# Mutational analysis of a nanobody designed against a bacterial VOC family protein

The starting design is a nanobody (VHH) of 124 residues, directed against a bacterial VOC family protein, and it has no reliably predicted position on that target. All structures and changes in binding described here are computed from modelled interfaces, and none is measured.

Target sequence: MEARFGHVNLVARDWRALAAFYIRVFGCSLVPPERDYQGPELSAGTGVPEAALRGVHLRLPGLGSEGPTLEIYEYAQELDRPPSAANRHGFGHLAFAVPDVEAARSIVLGEGGEPVGDVVTLQTSDGRHVTWAYVTDPEGNILELQSWAPA

Starting design: QVQLVESGGGLVQPGGSLRLSCVASGFTISSIDSSSLGWFRQAPGKEREGLSLILGKAPSITSYSDSVKGRFTISRDNAKNTVYLQMNSLKPEDTAVYYCVAFISDITNETDYWGQGTQVTVSS

Computed backbone of the complex, before any changes:
């Protein structure tokens, strides 16, 4: 089987506000059209009774116009989840490579994100250094900010 | 019924500026919940390239392609039912036909409407 990575999805409480965050902070871009779906095929496919959703795809930065997207959907029927934690089972985090982790962290926090941990630098087994930090977006999804330096 | 009419193209020197306008008729750009408007371009022998979009009901949400980020600005005037593209620091590689586009979805249909295009030529 041949596969190509297509997208990652976030289920949002407010898809417009969340999309605006990723556009402003990480330079994602809108991929038309906006989605406005409902009907029995959507309900059957998602397993959500009477499913209805709105949202958008955002092109993720740095991989060209045909690269993968971040899909942000808001369902009419919402379920809450427990607070995010770095060690919680499931999808853990998305990572963005940035030139300056401290500066990027400040931007995220100024745009409605929250800190998860401190900024740290580790030396990897190949002698390079990675600086990274965990933060959240405005809806509590964990993001990793990272930058690499040569050995 | 839906029509988009571009204007403001022309010949400009490198480093110059142009402002494109797109007047919409047949719908009100601020009143359709699942709509976005924006600009694409196509240079000779190349595929269409999306440049910028602005959401219909949330006009503070805009996006730009990497090729124009920082140089081009999308905006709109609801009273005139018009979307603009301000193009600054123009380069020869910006030479193309520029199209206004509206993407309109409803529950069962996704429809895009395109203007006829306006030529922009950046040359000394």
């Amino acid at each position: 089987m041949e596969a190509r990575f297509g997208h990652v999805n976030l289920v949002a409480r407010d898809w417009r506000a969340l999309a605006a965050f990723y556009i402003r902070v990480f330079g994602c871009s809108l991929v038309p059209p906006e989605r406005d779906y409902q009907g029995p095929e959507l309900s059957a496919g998602t397993g959500v009774p009477e499913a209805a959703l709105r949202g958008v795809h955002l092109r993720l930065p740095g991989l060209g116009s045909e690269g993968p997207t971040l899909e942000i959907y808001e369902y009419a029927q919402e379920l809450d989840r427990p607070p995010s934690a770095a060690n919680r089972h499931g999808f853990g985090h998305l990572a963005f490579a940035v030139p300056d982790v401290e500066a990027a962290r400040s931007i995220v926090l100024g745009e409605g994100g929250e800190p998860v941990g401190d900024v740290v630098t580790l030396q990897t087994s190949d002698g390079r250094h990675v600086t990274w930090a965990y933060v959240t977006d405005p809806e509590g999804n964990i993001l990793e900010l990272q930058s690499w330096a040569p050995a | 019924q839906v029509q988009l009419v571009e204007s403001g193209g022309g010949l400009v020197q490198p480093g110059g500026s142009l402002r494109l306008s797109c007047v919409a008729s047949g719908f009100t750009i601020s009143s359709i919940d699942s709509s976005s408007l924006g600009w694409f371009r196509q240079a000779p022998g190349k595929e269409r390239e999306g440049l910028s979009l602005i959401l219909g009901k949330a006009p503070s949400i805009t996006s730009y392609s990497d090729s124009v980020k920082g140089r081009f600005t999308i905006s709109r005037d609801n009273a005139k039912n018009t979307v603009y593209l301000q193009m600054n620091s123009l380069k020869p590689e910006d030479t193309a036909v520029y199209y206004c586009v509206a993407f309109i979805s409803d529950i069962t249909n996704e429809t895009d409407y395109w203007g006829q295009g306006t030529q922009v030529t950046v040359s000394s």

Residues are numbered sequentially along each chain, without an antibody numbering scheme. Each mutant is built on the best design so far and compared with it.

## D33S, S34N and I61G

The first mutant alters binder residues Asp33 and Ser34 in CDR1 and Ile61 in CDR2, whose contacts cannot be assigned. Engineered into the starting design, these mutations loosen predicted binding. The placement stays uncertain, so the loss cannot be traced to a particular contact.

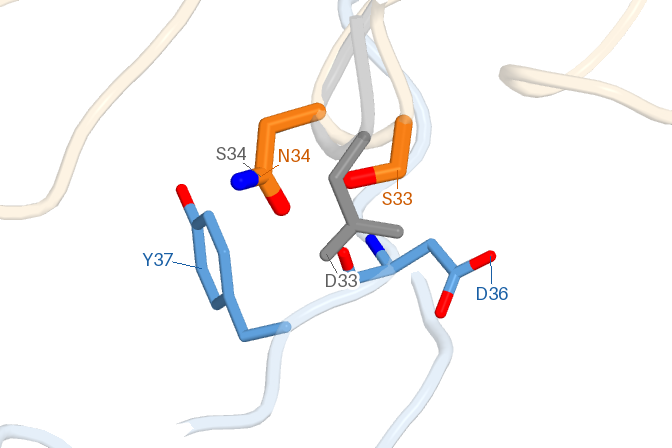
S34N and D33S near target Asp36 and Tyr37, with the old binder laid onto the new pose (old side chains gray, new ones orange, target residues blue). The close-ups each come from a single predicted structure, whose polar contacts are dashed; only those that persist from model to model count as bonds in the text.

## A58D and I61A

In CDR2, A58D adds a negative charge and I61A trims a branched hydrophobic side chain to a methyl group. Carrying both, the modelled complex appears less stable than that of the starting design. No dependable interface emerges, and the two effects cannot be separated.

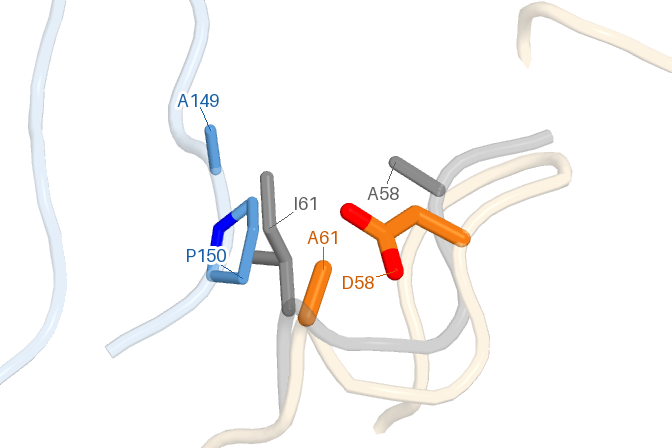
I61A and A58D near target Ala149 and Pro150, with the old binder laid onto the new pose.

## S34Y, L53N and I107T

This mutant places an aromatic ring in CDR1 and exchanges hydrophobic Leu53 in CDR2 and Ile107 in CDR3 for polar residues. The resulting sequence is predicted to bind more loosely. Its orientation on the target is unresolved, leaving no contacts to explain why.

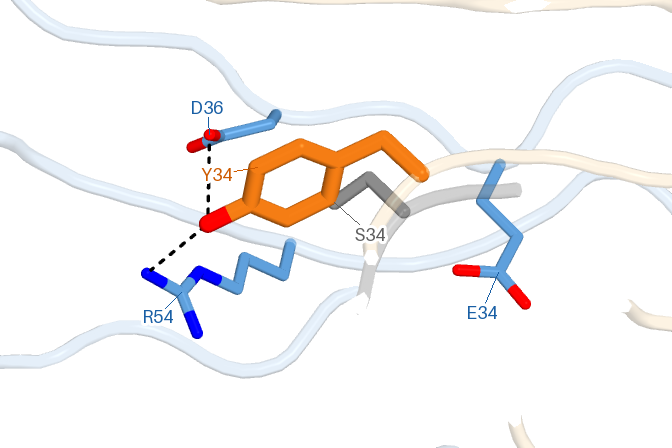
S34Y with target Glu34, Asp36 and Arg54.

## S34N, I61A and D106S

Here S34N and I61A accompany D106S, which removes a carboxylate from CDR3. It would seem that the combination leaves computed affinity lower. The binder again lacks a settled position. Every mutant that shortens Ile61 has fared worse, though always with other mutations present.

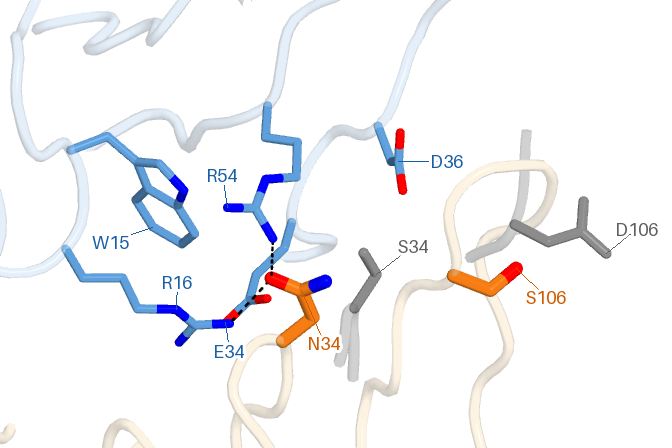
S34N and D106S with target Trp15, Arg16, Glu34, Asp36 and Arg54.

## L55Y

Binder Leu55 in CDR2, also without assignable contacts, becomes tyrosine. Introduced alone, the mutation loosens predicted binding. A bulkier, more polar ring may suit this position less well than leucine, although the structure is too uncertain to show how.

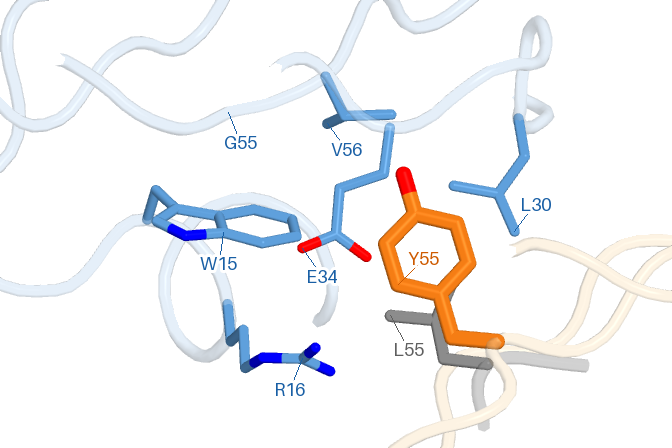
L55Y with target Trp15, Arg16, Leu30, Glu34, Gly55 and Val56.

## A58Q, F103V and D106N

A58Q lengthens a CDR2 side chain, while F103V and D106N remove an aromatic ring and a charge from CDR3. With these mutations, the modelled complex appears less stable. It offers no trustworthy contacts to interpret, and the starting design remains the best design so far.

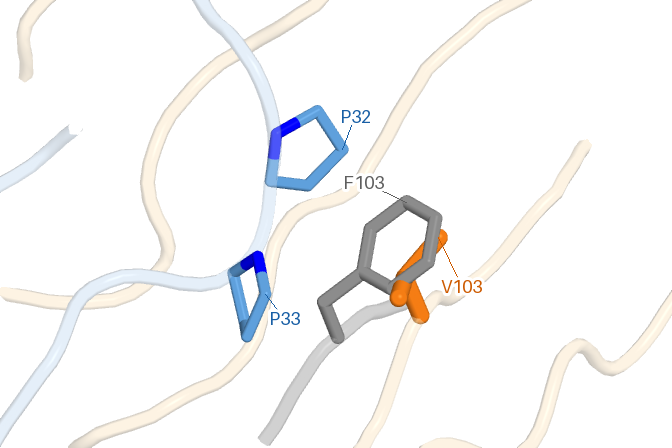
F103V with target Pro32 and Pro33.

## I107K

Binder Ile107 in CDR3, which has no established partner, gives way to a flexible, positively charged lysine. The sequence containing I107K is predicted to bind far more tightly and becomes the best design so far.

The nanobody now takes a well-defined position. Its Lys107 lies against target Asp36 and Gln38 and forms a salt bridge with Asp36, despite the like charge of target Arg54 nearby. A long side chain with a charged tip probably suits these polar strand residues better than a branched hydrocarbon does, although the salt bridge itself need not be the cause.

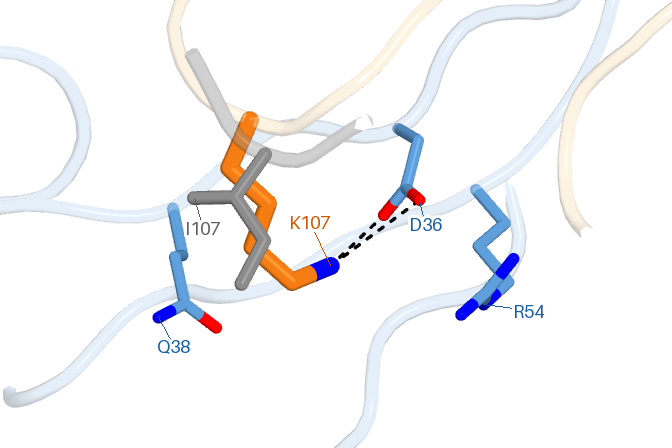
I107K with target Asp36, Gln38 and Arg54.

## T62Y

Binder Thr62 in CDR2, which only grazes target Ile23, becomes tyrosine. T62Y seems to leave predicted affinity about where it was, and it is not kept. The ring brushes target Ile23 and Leu30 without settling against either, which suggests a position at the margin of the interface.

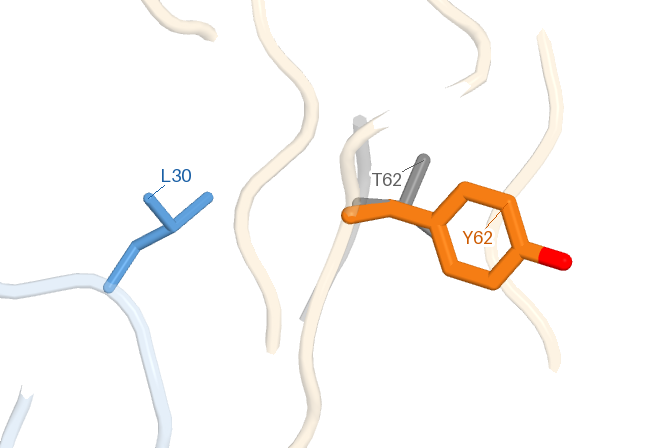
T62Y with target Leu30.

## L55G

In the best design so far, binder Leu55 rests against target Trp15 and Leu30, and L55G removes its side chain. The mutation greatly loosens predicted binding, and the nanobody can no longer be placed reliably. Together with L55Y, this suggests that the hydrophobic patch favors a medium-sized aliphatic group, with glycine supplying too little and tyrosine a less suitable shape.

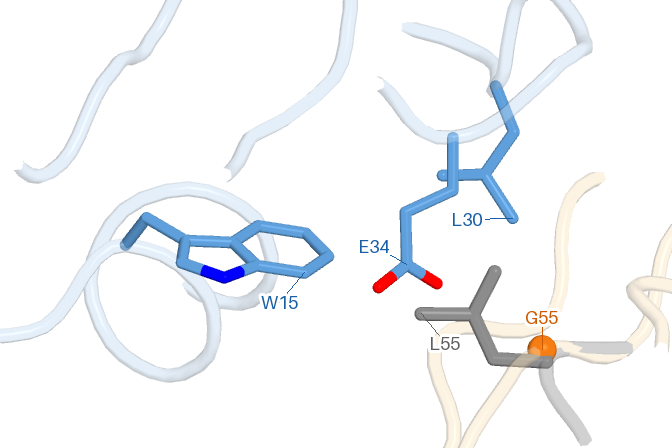
L55G with target Trp15, Leu30 and Glu34, the mutant laid onto the earlier design's pose.

## S36G, L53I and I61P

Of the binder residues changed here, Ser36 lightly contacts target Pro32, Leu53 sits against Leu30 and Pro32, and Ile61 leans on Arg16. Carrying all three mutations, the modelled complex appears far less stable than the best design so far, and its geometry becomes uncertain. Altered branching at position 53 could disturb hydrophobic packing, while glycine and proline could reshape the backbone, but no single cause is isolated.

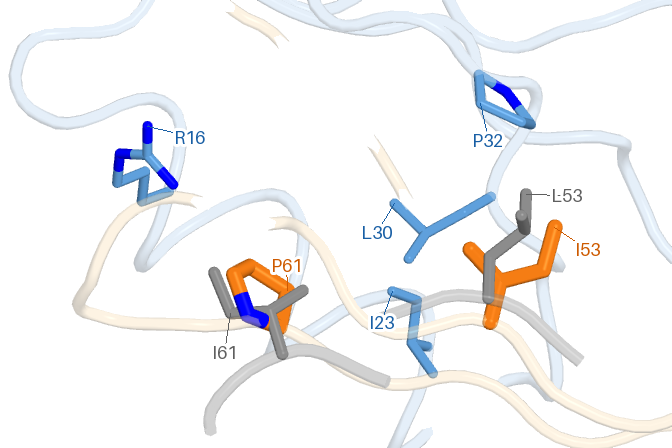
I61P and L53I with target Arg16, Ile23, Leu30 and Pro32.

## S35K and K107H

This mutant replaces binder Ser35, which skims target Glu34, and binder Lys107, which engages target Asp36 and Gln38. The new sequence is expected to bind far more loosely and has no dependable placement. Histidine is shorter than lysine and mostly uncharged, so it may forfeit the gain from I107K, though S35K could also contribute.

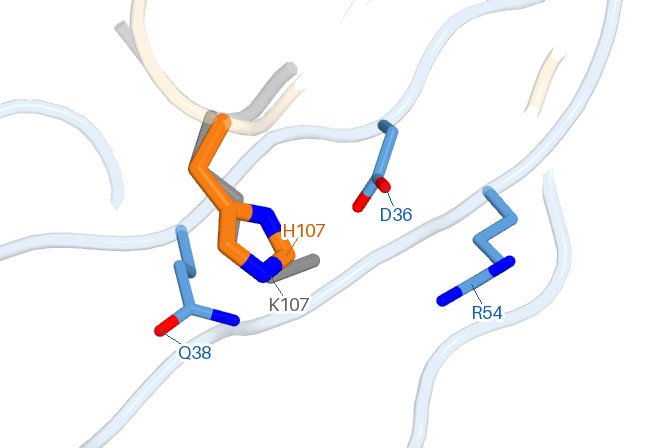
K107H with target Asp36, Gln38 and Arg54.

## S35I

Binder Ser35 in CDR1, with its marginal contact to target Glu34, is now changed alone to isoleucine. It would seem that S35I leaves computed affinity higher, and it is carried forward with I107K. Ile35 still only grazes Glu34, and binder Lys107 loses its packing against target Asp36, so the contacts do not explain the improvement.

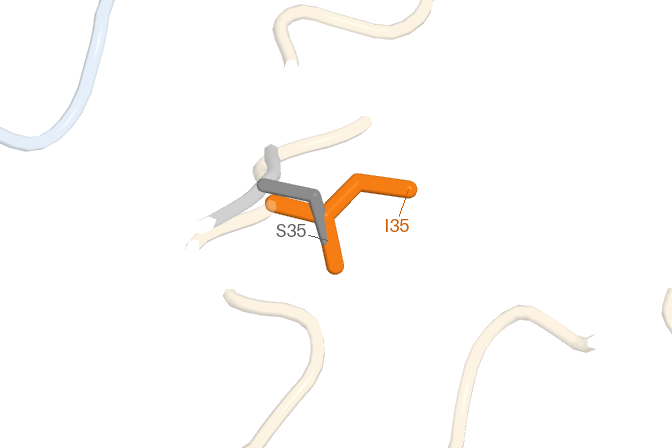
S35I, with no target residue close enough to be drawn.

## D106Y and T108G

Both mutations fall in CDR3, where Asp106 makes slight contact with target Asp36 and Thr108 has no persistent partner. Engineered into the best design so far, the pair tightens predicted binding, and both are retained.

Tyr106 touches Asp36 only lightly, but Gly108 forms a hydrogen bond with it, backbone to backbone. Binder Lys107 exchanges its salt bridge with Asp36 for a backbone hydrogen bond, and binder Ser34 loses its hydrogen bond to the same residue. Glycine may let the loop align with the target strand, and removing Asp106 may ease repulsion between carboxylates. Their shares in the gain are unknown.

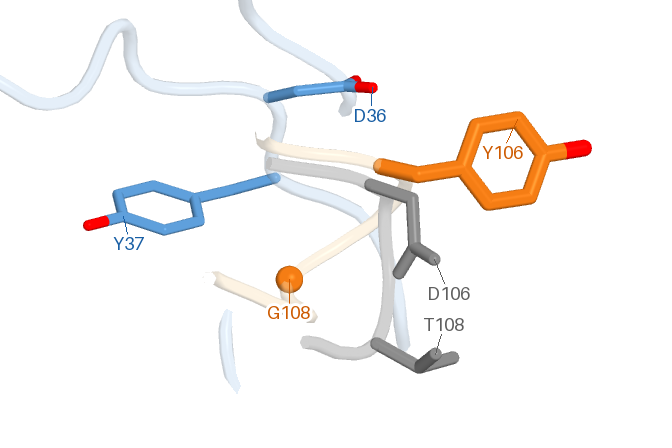
T108G and D106Y with target Asp36 and Tyr37.

## I61W

Binder Ile61, now lying against Arg16 and Ala20 on a target helix, becomes tryptophan. Carrying I61W, the modelled complex appears far less stable, and the binder loses its defined position. The indole is plausibly too large for this space. Since glycine, alanine and proline here also occur in poorer mutants, the position may need a close match in size and shape.

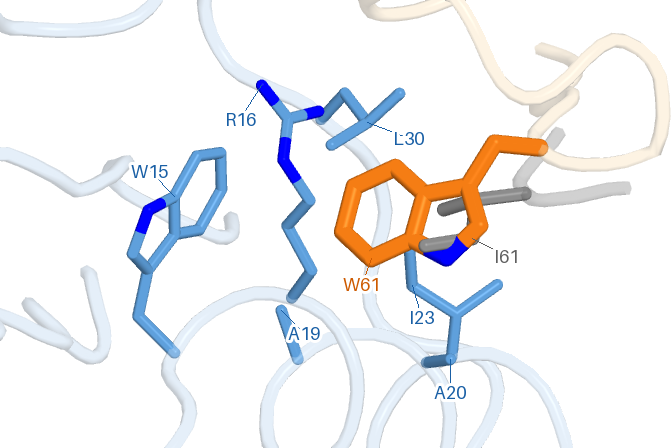
I61W with target Trp15, Arg16, Ala19, Ala20, Ile23 and Leu30.

## D33P and A58D

Binder Asp33 makes a backbone hydrogen bond to target Arg16 and a salt bridge with target Arg54, while binder Ala58 just reaches Arg16. The sequence containing D33P and A58D is predicted to bind about as tightly as the best design so far, and it is not adopted.

Pro33 keeps the hydrogen bond but cannot form the salt bridge. Asp58 remains peripheral, and binder Lys57 comes to rest against Arg16. The lost and gained contacts may offset one another.

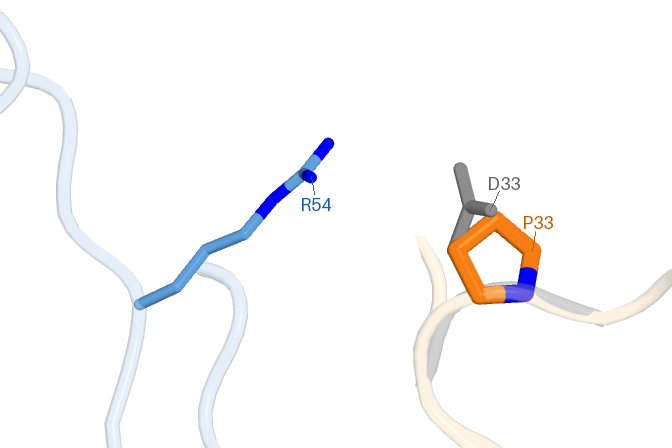
D33P with target Arg54.

## D33E, A58D and E110S

Binder Asp33 and Ala58, with the same arginine contacts as before, are changed alongside Glu110 in CDR3, which lies against target Pro33 and hydrogen-bonds to target Tyr37. Together, the mutations appear to leave predicted affinity higher, and all three are kept.

Glu33 retains the backbone hydrogen bond to Arg16 and now forms its salt bridge with that residue, while resting against Arg54. Ser110 keeps contact with Pro33 but loses the bond to Tyr37. Asp58 still only brushes Arg16, whereas binder Leu55 and Lys57 gain packing against it. The longer reach of glutamate may help gather the binder around Arg16, although none of these mutations is tested alone.

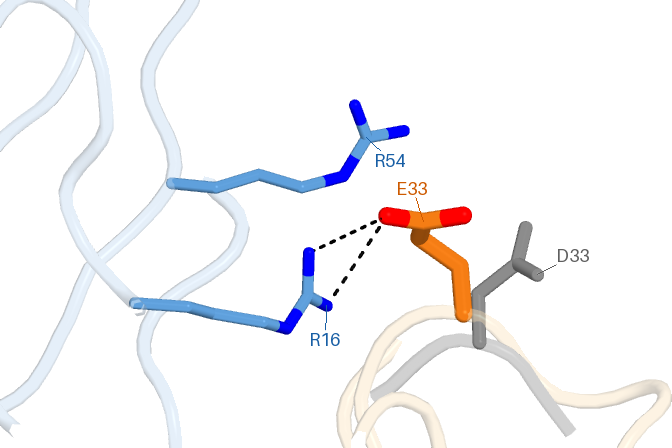
D33E with target Arg16 and Arg54.

## The resulting design

The best design overall carries D33E, S35I, A58D, D106Y, I107K, T108G and E110S. It has a confidently modelled interface and is predicted to bind far more tightly than the starting design.

Final sequence: QVQLVESGGGLVQPGGSLRLSCVASGFTISSIESISLGWFRQAPGKEREGLSLILGKDPSITSYSDSVKGRFTISRDNAKNTVYLQMNSLKPEDTAVYYCVAFISYKGNSTDYWGQGTQVTVSS

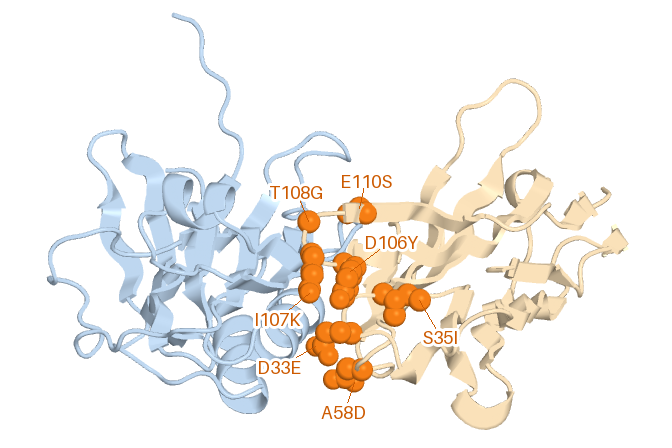
The whole final complex, with the target pale blue, the binder pale orange and the side chains that differ from the start as orange spheres.

## What the target wants from a binder

The predictions favor hydrophobic side chains of matching size over the target's nonpolar surface. Binder Leu53 covers target Leu30 and Pro32, Leu55 meets Trp15, Arg16 and Leu30, Ile61 meets Arg16 and Ala20, and Phe103 lies over Pro32 and Pro33. Small polar residues complete this region: framework Ser63 contacts target Ile23 and Ser29 and hydrogen-bonds to the Leu30 backbone, while binder Ser110 sits against target Pro33.

Along the target's polar stretch from Glu34 to Gln38, the predictions favor a CDR3 that makes hydrogen bonds involving the backbone. Binder Ser105 bonds to the backbone of Glu34, and Lys107 and Gly108 bond to Asp36. Lysine at position 107, which also rests on Gln38, gives the largest predicted gain from a single mutation, yet its salt bridge is absent from the final design. In CDR1, the favored design sets an acidic Glu33 against target Arg16 and Arg54, though a mutant with proline there is tolerated.

The clearest changes to avoid, on these predictions, are glycine or tyrosine at binder position 55 and tryptophan at position 61. Shortening Ile61 or replacing Leu53, Phe103 or Lys107 also appears unfavorable, but that evidence comes only from mutants with several mutations.